Engineer: How does a nanobody grip a surface where charged side chains, which water solvates well, lie among scattered hydrophobic ones? This site, on a helix-turn-helix transcriptional regulator from Auritidibacter, spreads that mixture over helices and loops.

Target: MNINTERAIAKKIQQLRLTRGWTYQALADRMKEAGHHIDPSGIHKTEKAGRRITVNELIGYTRAFDIRVTQLLGEPETPQEIAKHQNHKNLERLRHIAETAQHLYTQALQDTIGEQP

Starting nanobody: QVQLVESGGGLVQAGASLRLSCAASGSLSSDDIHEMGWYRQAPGKQRELVAAIGGYRGTTNYADSVKGRFTISRDRAKNMVYLQMNSLKPEDTAVYYCNFIYDEYGNVVDSWGQGTQVTVSS

The two are predicted to dock like this:
Amino acid sequence: MNINTERAIAKKIQQLRLTRGWTYQALADRMKEAGHHIDPSGIHKTEKAGRRITVNELIGYTRAFDIRVTQLLGEPETPQEIAKHQNHKNLERLRHIAETAQHLYTQALQDTIGEQP
Amino acid sequence: QVQLVESGGGLVQAGASLRLSCAASGSLSSDDIHEMGWYRQAPGKQRELVAAIGGYRGTTNYADSVKGRFTISRDRAKNMVYLQMNSLKPEDTAVYYCNFIYDEYGNVVDSWGQGTQVTVSS
């Protein structure tokens, strides 16, 4: 892996840890349970100080977070890719609003045993 | 960003059961989901994890106070998560929040529901 890829993986590891409210110790404990030893200071250095990530550690992180390796390897998108996805996502959002409304209506109908014309 | 809609809360007597549901709005691939979970916050207390289920293997994690009584499950096709709450106690009274952790444009983000009140009377 080149240095940009390792920095992107390190950022994602930090995001995953923080969104779950985990300390460095908590993540190190889960890594150890998965058979992949790393001290809490090693995780801190990975996130903050450019410590290299071994293949074994990468697998340990995927087991600790219960995610696929591909979910750690994703690269940040370019501004053009983001704009393209935002346009597509606006259309998908509109479709989902309709589907969610239909789902909620169906639940309400089932609760009332209502007649339909 | 994904919006979450919770349902199934209410007022019940101790010993009763409730089933909470959470639906994600928007087009979210199950391959992008890292974790789904339920958290709760009682008045004057910090929000705490109740139960979580992993996005890949479906590994579950429960708070000690709810083990054996609560069950988290998911519907991968509908991107829904459920919390079956059995043998409810007054101590379970709280606002329950649904949380999804997922990928969006190469970043890990999360979304929270608005919360649903669960009240257990003695």

Analyst: It has to repay the cost of displacing water with close packing and hydrogen bonds. The starting design has no reliable pose. All structures and binding effects here come from computation, not experiment. Numbering is sequential along each chain, and mutations are always in the binder.

Engineer: What does D32→N do in CDR1?

Analyst: Computed binding is about level. The neutral amide only grazes the target's Q71, and the starting design remains the running best.

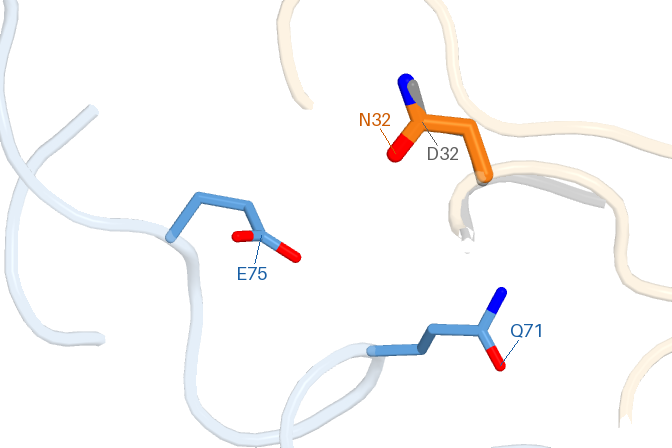
D32→N near target Q71 and E75, with the old side chain gray, the new one orange and target residues blue. Here and below, any dashes link polar atoms that lie close in one sampled model; only those that persist from model to model count as bonds in the text.

Engineer: And Y105→S in CDR3?

Analyst: The prediction hardly moves. Neither version docks convincingly, so this says little about the ring's value.

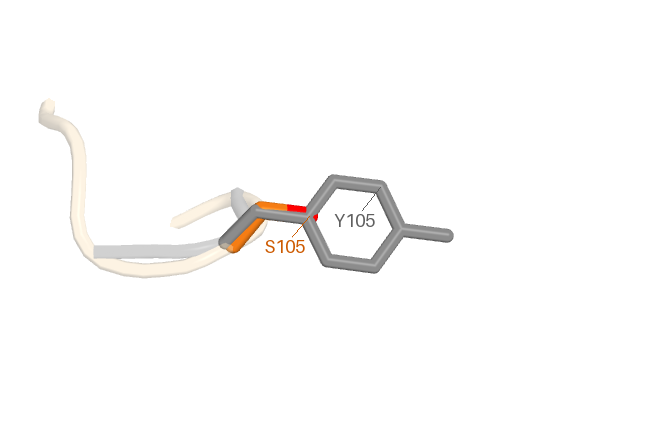
Y105→S, with no target residue close enough to draw.

Engineer: What about H34→L/N107→Y?

Analyst: This variant is far more likely to bind, by the model, and becomes the running best. A pose emerges: in CDR1, L34 packs against the target's I67 and Q71 and hydrogen-bonds through its backbone to R20. In CDR3, Y107 rests on the target's P76. Both plausibly bury nonpolar surface, but their contributions can't be separated.

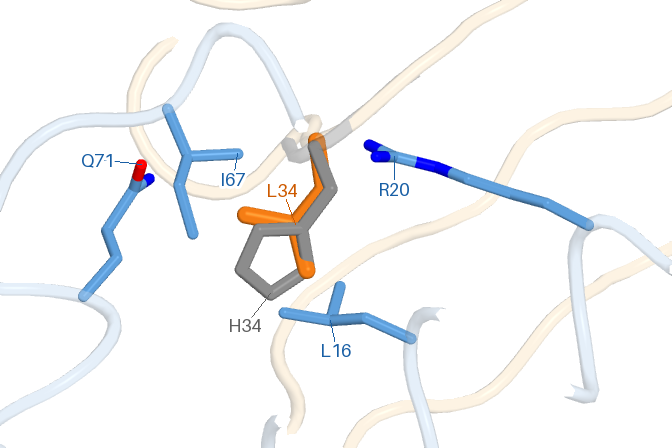
H34→L among target L16, R20, I67 and Q71.

Engineer: Next, E35→R/T59→P?

Analyst: Computed binding goes up, and both carry forward. Surprisingly, CDR1 trades E35's salt bridge with the target's R20 for a like charge packed against it. In CDR2, P59 keeps T59's packing on the target's D66 but loses its hydrogen bonds, while the backbones of binder G55 and Y56 gain bonds to D66. Proline may shape the loop around that carboxylate, though neither mutation is isolated.

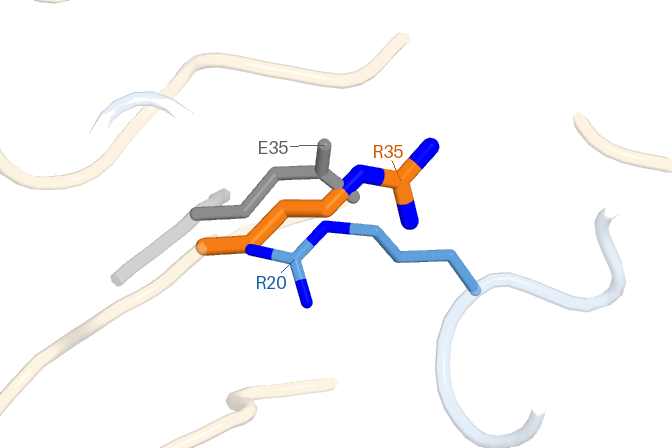
E35→R beside target R20.

Engineer: How does S27→E/G58→L fare?

Analyst: It underperforms badly in silico, with no dependable pose left. Binder S27 only brushed the target's K89, whereas G58 made a backbone hydrogen bond to D66. Leucine may crowd that turn, but the glutamate could contribute too.

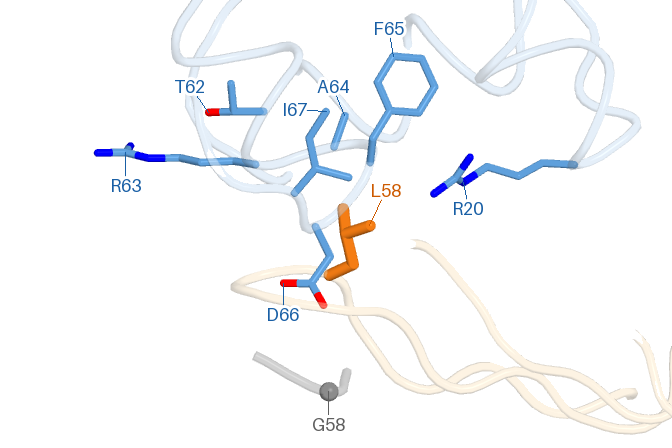
G58→L laid onto the earlier pose, near target R20 and T62 through I67.

Engineer: What happens with E104→Y in CDR3?

Analyst: It is predicted to stabilize the complex, and joins the running best. The glutamate had no persistent partner, while tyrosine hydrogen-bonds to the target's Q86. Its long, rigid side chain probably holds a polar group within reach of that amide.

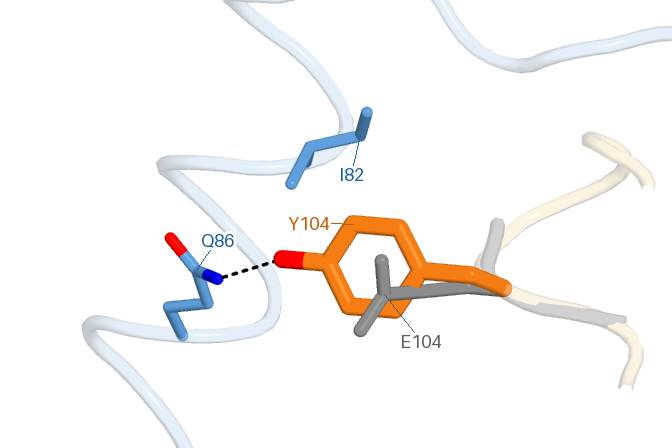
E104→Y with target I82 and Q86.

Engineer: And I101→Y, in the same loop?

Analyst: That is expected to be a weaker binder. Isoleucine packs on the target's T19 and R20; tyrosine keeps only T19, and binder D110 loses its own T19 contact. The ring may be too bulky here.

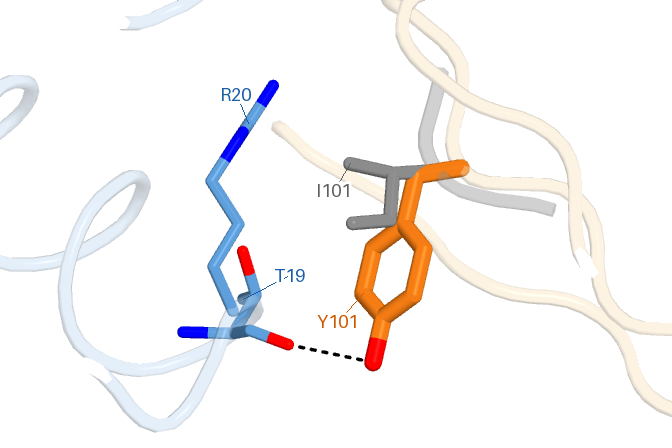
I101→Y beside target T19 and R20.

Engineer: What about Y104→F/G106→K?

Analyst: Computed binding drops steeply, and the pose shifts. F104 lacks the hydroxyl and lies on the target's H88 instead of bonding to Q86. G106's backbone bond to the target's K12 is gone, with lysine contacting E75, P76 and E81. Binder Y105 also leaves the target's E77 and I82. Either mutation could be responsible.

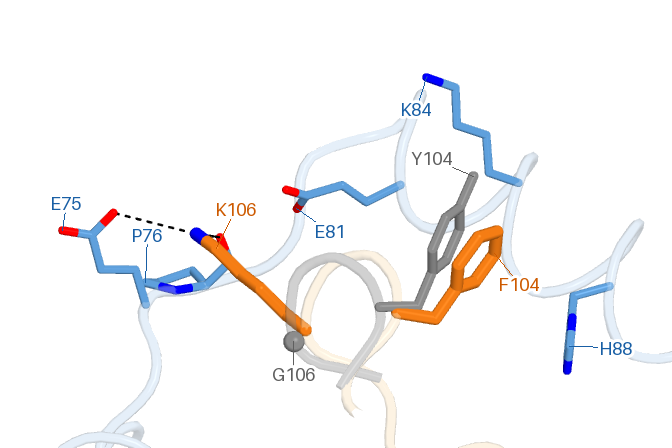
Y104→F/G106→K with target E75, P76, E81, K84 and H88.

Engineer: And Y104→V alone?

Analyst: It underperforms the running best in silico. Valine loses the bond to the target's Q86 and finds no lasting substitute, which suggests reach and polarity matter here.

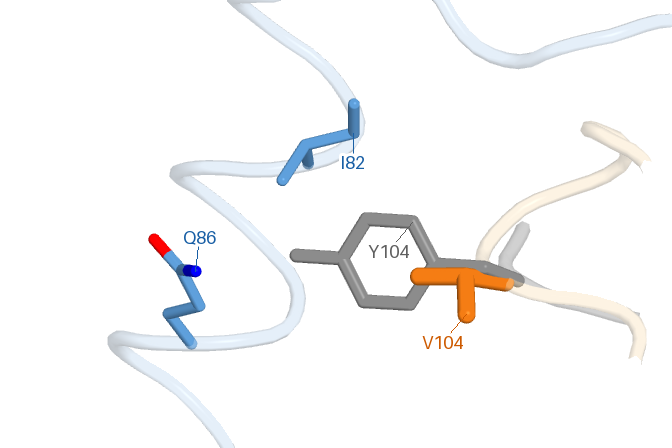
Y104→V near target I82 and Q86.

Engineer: Does V108→I change anything in CDR3?

Analyst: Predicted binding is essentially unchanged, so valine stays. Both pack on the target's K12, Q15 and L16, and binder Y104 gains a contact with I82. The extra carbon seems tolerated without adding much.

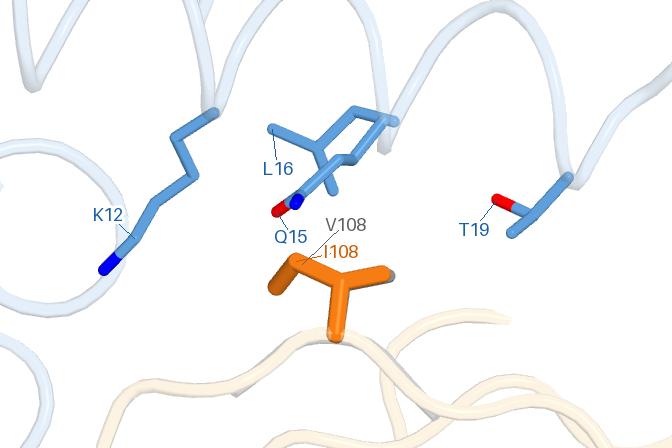
V108→I against target K12, Q15, L16 and T19.

Engineer: What of V108→K/D110→Y?

Analyst: The variant is much less likely to bind, by the model, and has no settled pose. V108 lay on the target's K12, Q15 and L16, and D110 on T19. Lysine may put an unwelcome charge on that patch beside K12, though the new tyrosine could also clash.

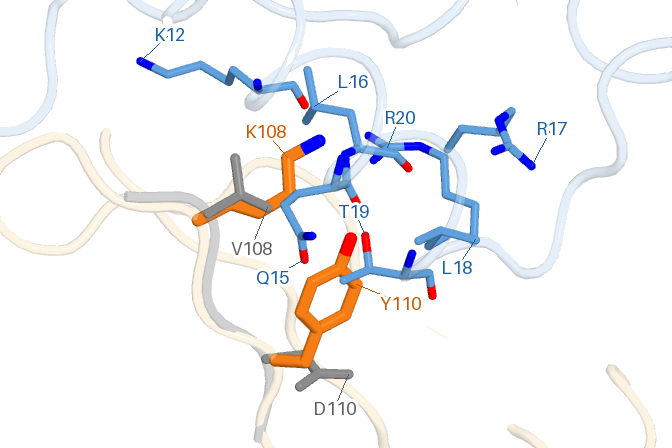
V108→K/D110→Y laid onto the earlier pose, by target K12 and Q15 through R20.

Engineer: And Y105→I/V108→F?

Analyst: The pair is predicted to destabilize the complex. F108 keeps valine's partners and adds a backbone bond to the target's Q15. But Y105 packed on the target's E77, I82 and H85, with a backbone-to-backbone bond to E77; isoleucine keeps only H85 and moves to E81 and K84. Binder Y104 loses Q86 too. The contacts point toward position 105, without isolating it.

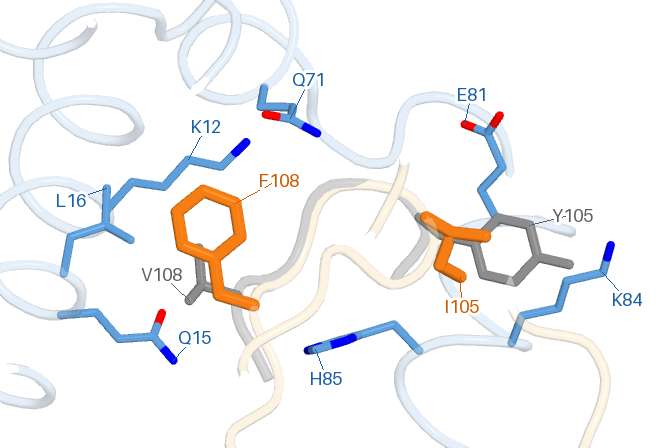
Y105→I/V108→F with target K12, Q15, L16, Q71, E81, K84 and H85.

Engineer: What does G106→R do by itself?

Analyst: Computed binding falls sharply. Arginine forms a salt bridge with the target's E81, but the pose shifts and the backbone bond to K12 disappears. Binder Y104 loses Q86, and Y105 loses E77. The new ion pair apparently can't repay that disruption, and the lysine variant may have suffered likewise.

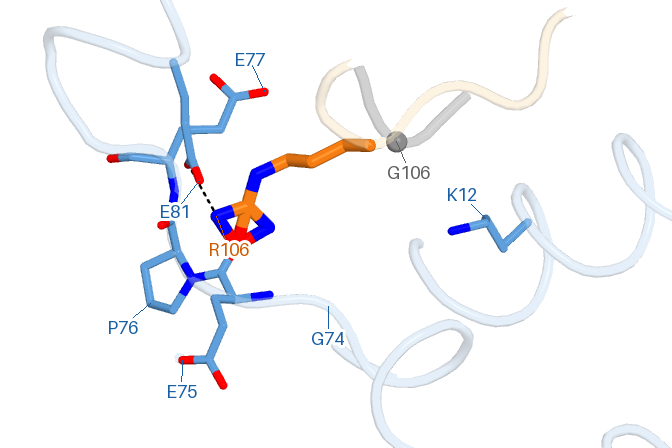
G106→R with target K12, G74 through E77, and E81.

Engineer: How about P59→E/Y107→I?

Analyst: The model expects a weaker binder. E59 makes a backbone bond to the target's D66 but brings a like charge close, and binder G55 loses its bond there. I107 still packs on the target's P76, yet lacks tyrosine's hydrogen bond to the E77 backbone. Either change could explain the decline.

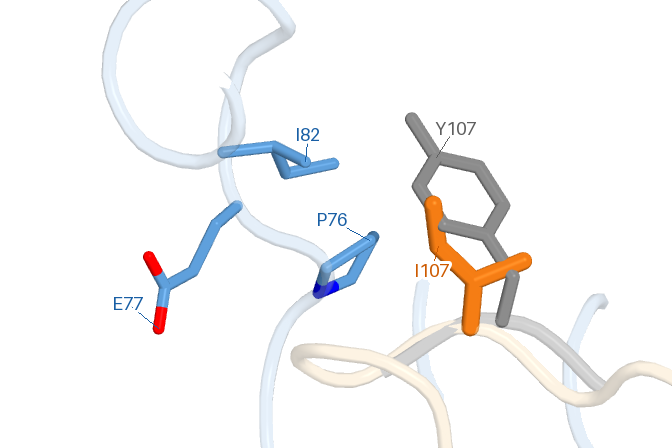
Y107→I with target P76, E77 and I82.

Engineer: And G106→E?

Analyst: Computed binding goes down. Glutamate merely skims the target's Q15, and the binder's links to Q86 and E77 through Y104 and Y105 break again, along with glycine's bond to K12. Since both charges fare poorly, the loop probably needs glycine's small size or backbone freedom.

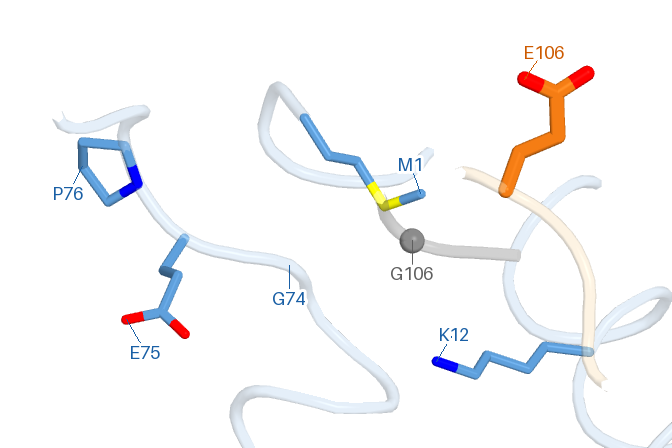
G106→E with target M1, K12, G74, E75 and P76.

Engineer: What about D32→T/I101→Q?

Analyst: It performs about equally in silico and isn't kept. Position 32 still just grazes the target's Q71. Q101 replaces packing on the target's T19 and R20 with hydrogen bonds to both, while binder D110 loses T19. Polar contacts seem able to substitute for packing here.

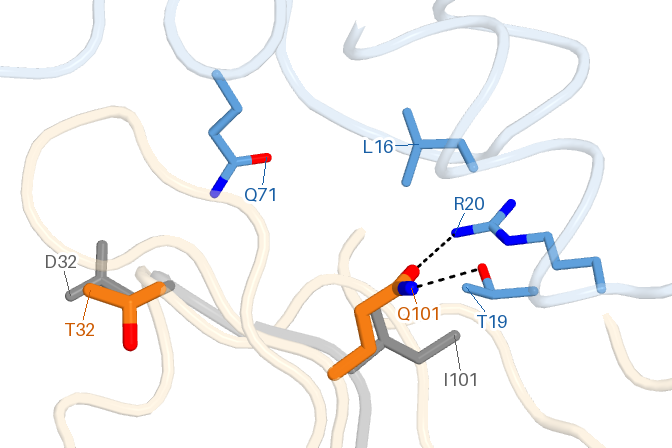
D32→T/I101→Q with target L16, T19, R20 and Q71.

Engineer: Which design is best overall?

Analyst: The one carrying H34→L/E35→R/T59→P/E104→Y/N107→Y. It is expected to be a far stronger binder than the start, with a confidently modelled interface.

Final nanobody: QVQLVESGGGLVQAGASLRLSCAASGSLSSDDILRMGWYRQAPGKQRELVAAIGGYRGPTNYADSVKGRFTISRDRAKNMVYLQMNSLKPEDTAVYYCNFIYDYYGYVVDSWGQGTQVTVSS

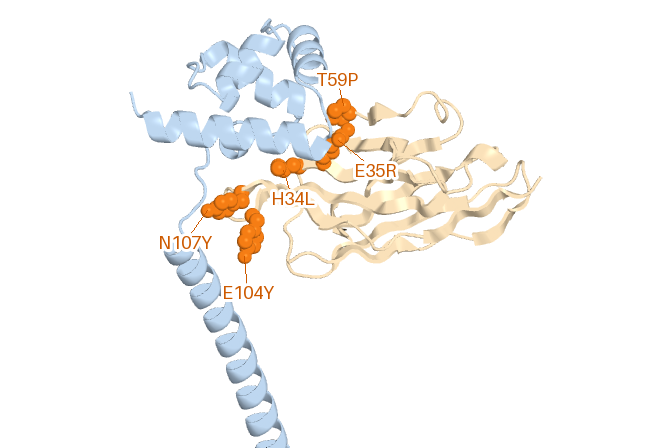
The final complex, with the target pale blue, the binder pale orange and the changed side chains as orange spheres.

Engineer: So what does this target want?

Analyst: The predictions favor a CDR3 that spans the site. That means tyrosine at 104 for the target's Q86, tyrosine at 105 for E77, I82 and H85, and tyrosine at 107 for P76 and the E77 backbone, though evidence for the latter two comes mainly from paired mutations. Glycine suits 106, bonding to the target's K12. Valine or isoleucine fits 108, against the target's K12, Q15 and L16, and isoleucine or perhaps glutamine fits 101, against T19 and R20.

In CDR1, the favored design sets L34 on the target's I67 and Q71, and pairs D31 with R68. In CDR2, the backbone from G55 to G58 holds the target's D66, with P59 alongside.

The predictions disfavor charged side chains at 106, tyrosine at 101 and valine at 104. Less certainly, they warn against bulk at 58, an acid at 59 and lysine at 108. In these models, an added salt bridge is a poor trade when it displaces the loop's backbone hydrogen bonds.